# Mutating a nanobody against a Streptomycetaceae regulatory protein

The target was a regulatory protein from Streptomycetaceae, possibly a single domain: MAKPFARVDVSESLFMIATLPVPKVKNQETGEVATDRATGAAMYIVNLLETSGGQAQVLKITVAEPGLPEGLAPGMTVRPVKLIASPWANVFGDQVNSGLSYRAEGLELVK

The starting nanobody, numbered sequentially along its chain, was: DVQLQASGGGSVQAGGSLRLSCVASQNKISNYPMGWYRQVPGSQRERVALIFKYGTNYAGSVEGRFTISRDNAKNSIYLQMNNLKPEDSAVYYCRAWGGGDYWGQGTQVTVSS

Predicted starting complex, target first:
């Protein structure tokens, strides 16, 4: 069953690495690292500062290890490849919490 | 599949040091997150240290005393354990996330008062 998603237009944006990329932790108590179901590759969390048209935000993006260049560090300018937003929602009692999760195929260094 | 073989456990007195080794039997490990876990009987395994592409992470209880490192030429990670305390006594396991989620067999560390 296909899950809904949207492709994110990044053509008008600049992205900078805000924090050191780290393995995505699936279970904080065990430290279990999330992996890509199809390939088994470790997943990373990358926080990017996006700027566009005088506006800025921090995006938290999930990227599998093969899509990440060596030596990434805060302050480097990158561009996400095939950035996808997926909606999520949880129901707890009478409340609905919702948002977007972000995943990219990779990051490219911008010269 | 990655096969992991841990070694270097033993008995030491409090304040002593040990160095654990974990050898991966195949494939490139240079980009895999790897780590050390420990377990006392009756408890769940707890993360001790993690090494990954861009850095390391430690449990608070061992930070400053334990150091994880990687030697890609030898397909190995290490855990240097200094200033050991009796509460560090446990079976230590190495773990890797590369093409799957793999565990090594444990190596016993016993720290006496």
């Amino acid at each position: 069953m296909a899950k809904p998603f949207a492709r994110v237009d990044v053509s008008e944006s600049l992205f900078m690495i805000a924090t050191l990329p780290v393995p995505k932790v699936k279970n904080q108590e065990t430290g279990e690292v999330a992996t890509d179901r199809a390939t088994g590759a470790a997943m990373y969390i990358v926080n990017l500062l996006e700027t566009s048209g005088g506006q800025a935000q921090v995006l938290k993006i999930t990227v599998a290890e093969p899509g990440l260049p060596e030596g990434l560090a805060p302050g480097m300018t990158v561009r996400p490849v095939k950035l996808i937003a997926s909606p999520w929602a949880n129901v707890f009692g009478d409340q609905v919490n919702s948002g977007l999760s972000y995943r990219a195929e990779g990051l490219e260094l911008v010269k | 599949d990655v096969q992991l073989q841990a070694s270097g456990g033993g008995s030491v007195q409090a304040g002593g040091s040990l160095r654990l080794s974990c050898v991966a039997s195949q494939n490139k490990i240079s980009n895999y997150p790897m780590g050390w876990y420990r377990q006392v009987p009756g408890s769940q395994r707890e993360r001790v240290a993690l090494i990954f592409k861009y850095g390391t992470n430690y449990a608070g209880s061992v930070e400053g005393r334990f150091t994880i490192s990687r030697d890609n030429a030898k397909n190995s990670i290490y855990l240097q354990m200094n200033n050991l305390k009796p509460e560090d006594s446990a079976v230590y396991y190495c773990r890797a996330w590369g093409g799957g989620d793999y565990w090594g067999q444990g190596t016993q560390v016993t720290v006496s008062s």

All structures and binding effects described here were computed, not measured.

## 1. Y54P/D101E

Upon Y54P/D101E, the complex was predicted to form far less readily than with the starting design, which remained the reference. In CDR2, Tyr54 had rested against target Leu20, Pro21, Tyr44, Leu68 and Leu72 and hydrogen-bonded to the Pro69 backbone. In CDR3, Asp101 had lain near target Glu32. The variant could not be placed reliably. Proline removed an aromatic ring while glutamate kept a negative charge, but their effects could not be separated.

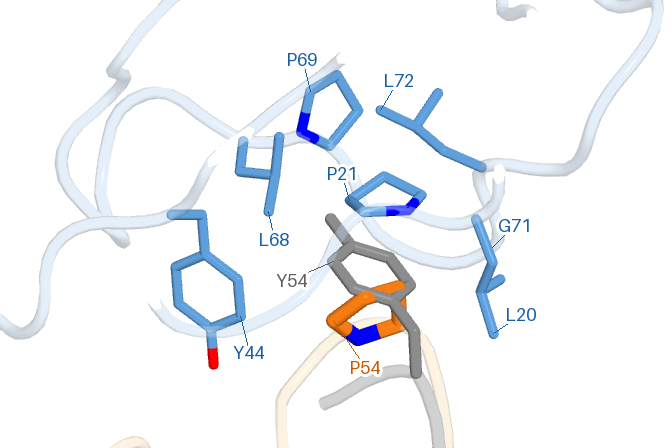
Y54P near target Pro21, Leu68 and Leu72, with the old side chain gray, the new one orange and target residues blue. Here and below, any dashes link polar atoms that lie close in one sampled model; the text follows the consensus of the predictions, so the two can differ.

## 2. K53A

K53A was flagged with a large fall in predicted affinity. Lys53, in CDR2, had formed a salt bridge with target Glu65, touched Glu70 and made hydrogen bonds to Tyr44 and the Leu68 backbone. Alanine lacks both the charge and the reach, which probably explained why no dependable binding orientation emerged.

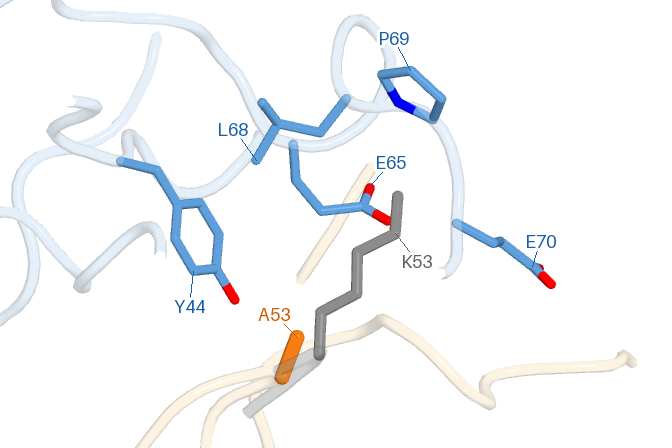
K53A near target Tyr44, Glu65 and Glu70.

## 3. W97Q

Predicted binding by the W97Q variant surpassed that of the reference. Trp97, in CDR3, had contacted target Val33 and Thr35, whereas glutamine kept only Val33. A hydrogen bond to the target Thr30 backbone passed from binder Tyr37 to Arg95. A smaller polar residue may have suited this target loop better. W97Q was carried forward.

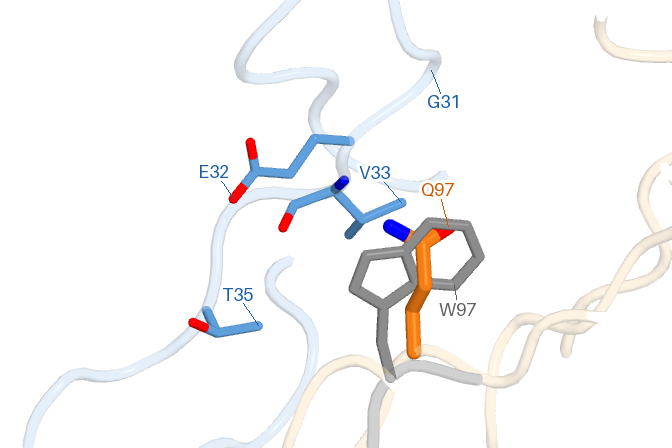
W97Q beside target Val33 and Thr35.

## 4. K53A

Carrying K53A, the new reference was expected to attach far less firmly. Binder Lys53 had by now formed salt bridges with both target Glu65 and Glu70, and the alanine variant again had no reliable placement. Gln97 evidently could not compensate.

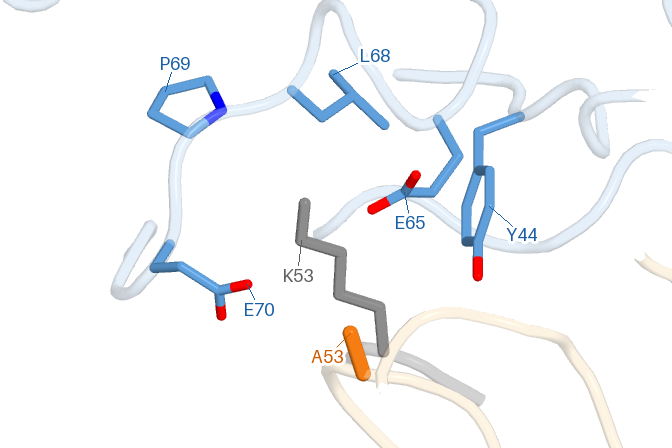
K53A laid onto the earlier design's pose, near target Tyr44, Glu65 and Glu70.

## 5. K53R

Computationally, the binder carrying K53R bound unfavorably compared with the reference. Arginine kept the salt bridge to target Glu65 and hydrogen-bonded to nearby backbone, but lost the contacts with Tyr44 and Glu70. The nanobody shifted, bringing its framework residues Gln44 and Arg47 to target Thr30. Charge alone therefore seemed insufficient, perhaps because the broad guanidinium group fitted differently from lysine's compact tip.

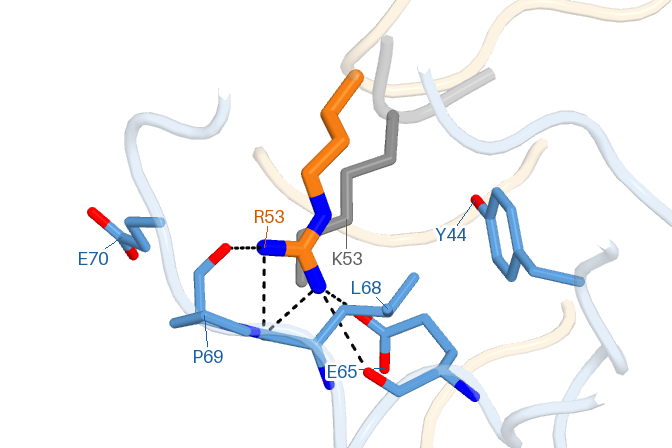
K53R near target Glu65, Leu68 and Pro69.

## 6. D101L

Applied to the reference, D101L favored predicted binding. Binder Asp101 had placed a negative charge near target Glu32. Leucine instead lay against that residue, plausibly replacing repulsion with useful packing. Binder Leu50 and Phe52 also gained contacts with target Gly31 and Val33, respectively, although some packing along target Leu20 to Pro23 was lost. The reference became W97Q/D101L.

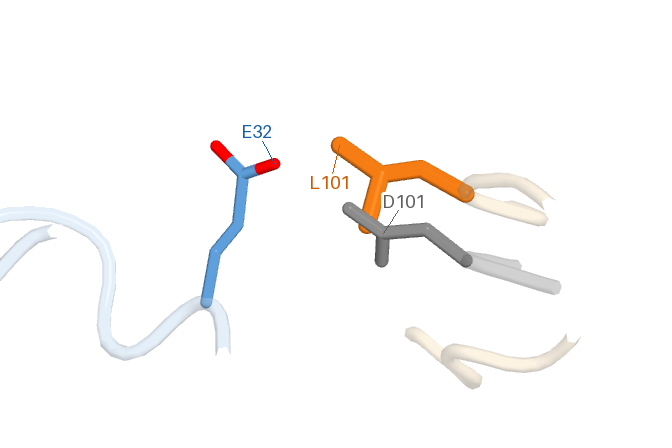
D101L beside target Glu32.

## 7. F52Y

Upon F52Y, the modelled complex formed far less readily. Phe52, in CDR2, had nestled among target Pro23, Val33 and Tyr44. Tyrosine exchanged Val33 for Val22, and the neighboring binder residues Lys53 and Tyr54 lost hydrogen bonds to the target backbone. The added hydroxyl may have been hard to accommodate in this largely nonpolar patch.

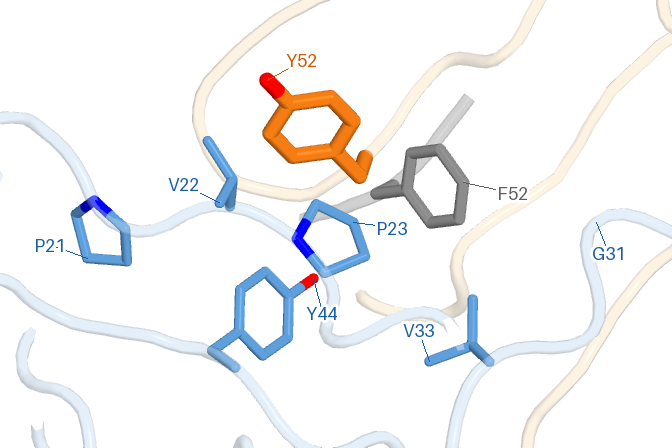
F52Y among target Val22, Pro23, Val33 and Tyr44.

## 8. Y54A

For Y54A, predicted affinity was sharply down. Binder Tyr54 had covered target Pro21, Leu68 and Leu72 while hydrogen-bonding to the backbone of Pro69, Gly71 and Leu72. The variant's position was uncertain, but a methyl group was unlikely to replace either the ring's packing or the hydroxyl's bonding.

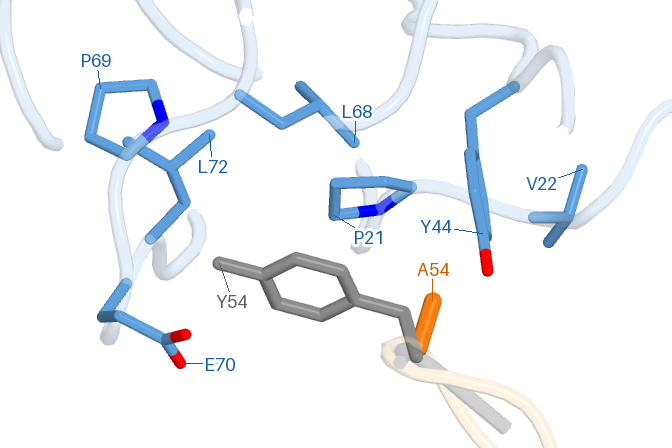
Y54A laid onto the earlier design's pose, near target Pro21, Leu68 and Leu72.

## 9. N31K/K53R

Predicted binding by the N31K/K53R variant trailed far behind that of the reference. Asn31, in CDR1, had hydrogen-bonded to target Glu65, which lysine scarcely reached. Binder Arg53 formed salt bridges with target Glu65 and Glu70 but again lost Tyr44. Extra positive charge apparently did not make up for a poorer fit, although neither mutation could be blamed alone.

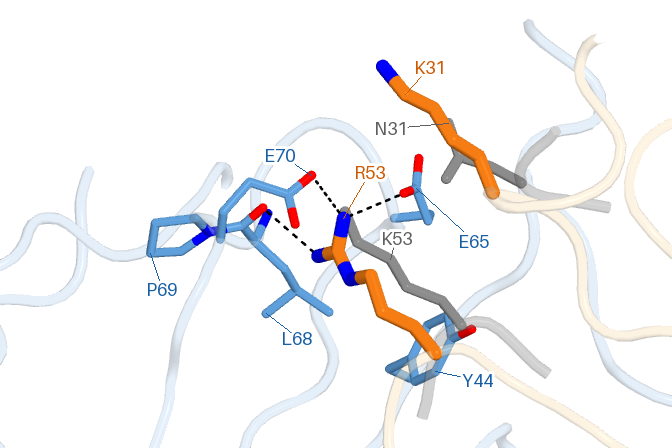
N31K/K53R near target Tyr44, Glu65 and Glu70.

## 10. G98S/L101F

Carrying G98S/L101F, the binder was predicted to attach more firmly. In CDR3, Ser98 only grazed target Gly40, and Phe101 lay against target Glu32 as leucine had. The gains appeared elsewhere: binder Ser30 hydrogen-bonded to target Glu70, while binder Lys53 and Gln97 packed against target Leu68 and Val33, respectively. This suggested a subtle settling of the interface, without showing which mutation caused it. Both entered the reference.

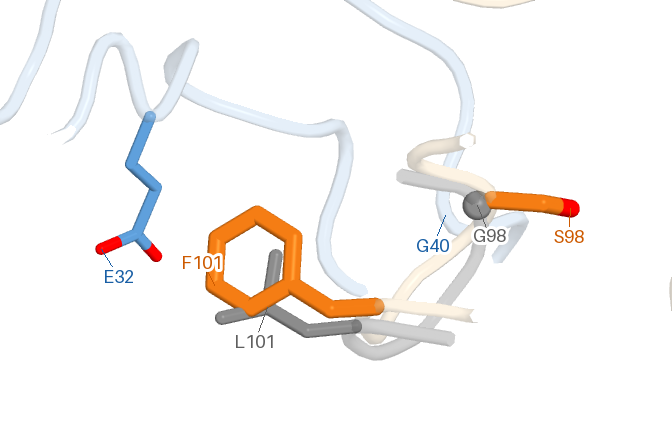
G98S/L101F near target Gly40 and Glu32.

## 11. G99L

Computationally, the G99L binder compared very unfavorably with the reference. Gly99, in CDR3, had made a main-chain hydrogen bond with the backbone of target Gly40, whereas leucine found no lasting contact. The salt bridge from binder Lys53 to target Glu65 also disappeared. Glycine probably permitted a close approach or loop shape that leucine could not.

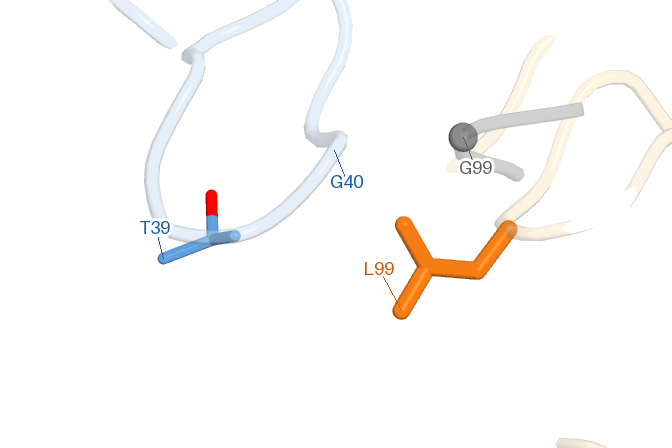
G99L beside target Thr39 and Gly40.

## 12. S98R

Applied to the reference, S98R was roughly neutral for predicted binding. Serine had only brushed target Gly40, and arginine made no persistent contact, perhaps because it extended into solvent. Binder Lys53 lost its packing against target Leu68 at little apparent cost. The reference kept Ser98.

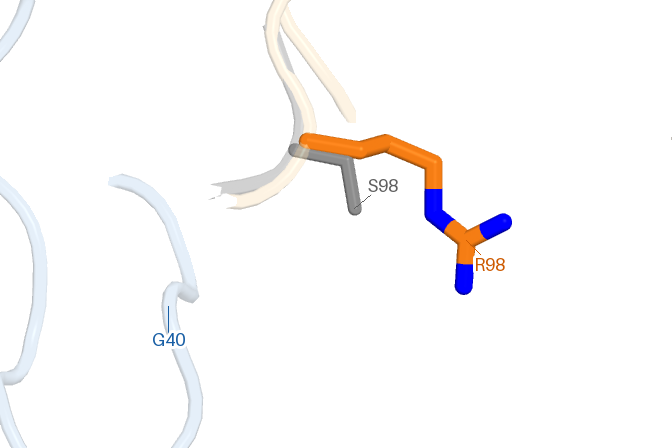
S98R near target Gly40.

## 13. Y54T/S98G

Upon Y54T/S98G, the complex was predicted to form much less readily, and its geometry was unresolved. Threonine has a hydroxyl but was probably too short to span target Pro21, Leu68 and Leu72 as tyrosine had. The simultaneous loss of binder Ser98, near target Gly40, prevented assigning the decline to either mutation.

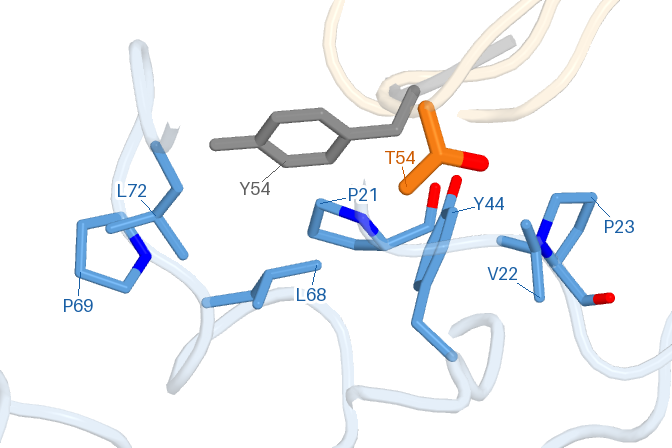
Y54T laid onto the earlier design's pose, near target Pro21, Leu68 and Leu72.

## 14. K53H

K53H registered a steep drop in computed affinity. Histidine retained the contacts with target Tyr44 and hydrogen-bonded to Glu65 and Glu70, but lost the salt bridge and the bonds to the Glu65 and Leu68 backbone. Binder Ser30 and Gly99 also lost their hydrogen bonds to the target. A shorter, mostly neutral side chain seemed a poor match for this acidic site.

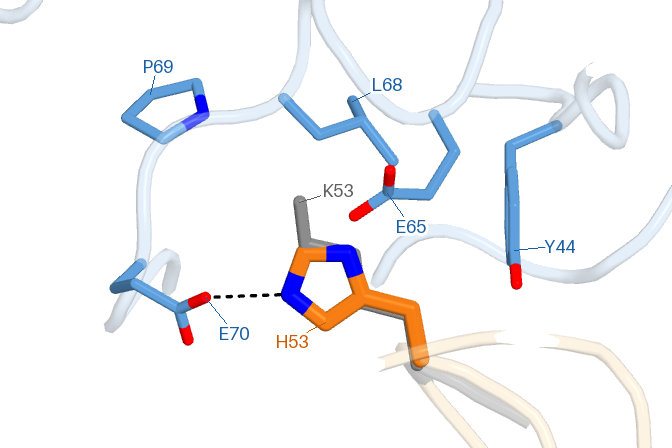
K53H near target Tyr44, Glu65 and Glu70.

## 15. F52L

Modelled binding by the F52L variant fell far short of that of the reference. Leucine touched the same target residues as phenylalanine: Pro23, Val33 and Tyr44. Binder Lys53 gained a salt bridge to target Glu70 but no longer packed against Tyr44, and binder Ser30 and Asn31 lost contacts. The flat ring may have supported its neighbors better, although the contacts did not fully explain so large a loss.

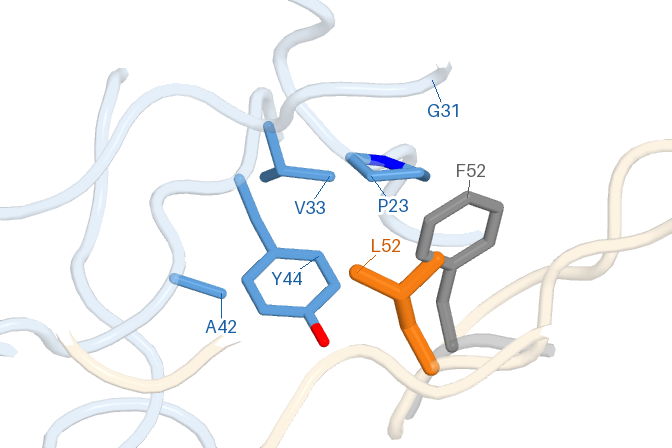
F52L among target Pro23, Val33 and Tyr44.

## 16. S98G

Carrying S98G, the binder was expected to attach much less firmly. Like serine, glycine hardly touched the target, yet binder Ser30 and Arg95 lost hydrogen bonds to it, and Lys53 lost packing against target Leu68. This reversion showed that position 98 mattered alongside Phe101. Since arginine had been tolerated, the likely liability was glycine's flexibility rather than the missing hydroxyl.

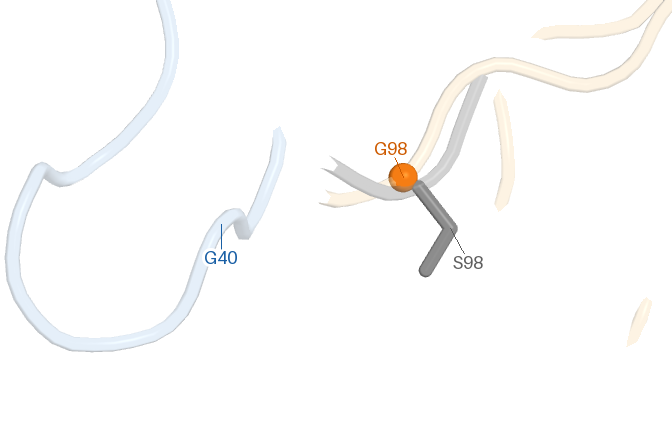
S98G near target Gly40.

## The final design and what the target favored

Design 10 was the best overall. It carried W97Q/G98S/D101F relative to the start and was predicted to bind far better, with a confidently modelled interface.

Its sequence was: DVQLQASGGGSVQAGGSLRLSCVASQNKISNYPMGWYRQVPGSQRERVALIFKYGTNYAGSVEGRFTISRDNAKNSIYLQMNNLKPEDSAVYYCRAQSGGFYWGQGTQVTVSS

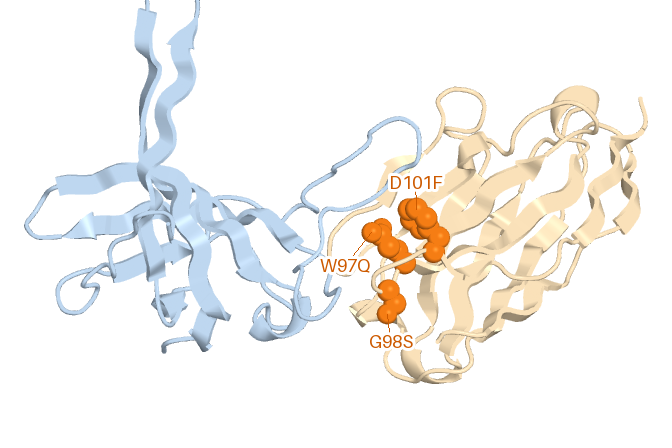
The final complex, with the target pale blue, the binder pale orange and side chains that differ from the start as orange spheres.

The predictions favored an interface built on CDR2: Phe52 against target Pro23, Val33 and Tyr44; Lys53 reaching target Glu65 and the nearby backbone; and Tyr54 combining hydrophobic packing with hydrogen bonds to the target loop from Leu68 to Leu72. Every design that altered these binder residues fared worse, even with conservative mutations.

In CDR3, the predictions favored glutamine over tryptophan at 97, serine or arginine over glycine at 98, and glycine over leucine at 99. At 101, they favored an uncharged hydrophobic side chain and argued against placing a negative charge beside target Glu32.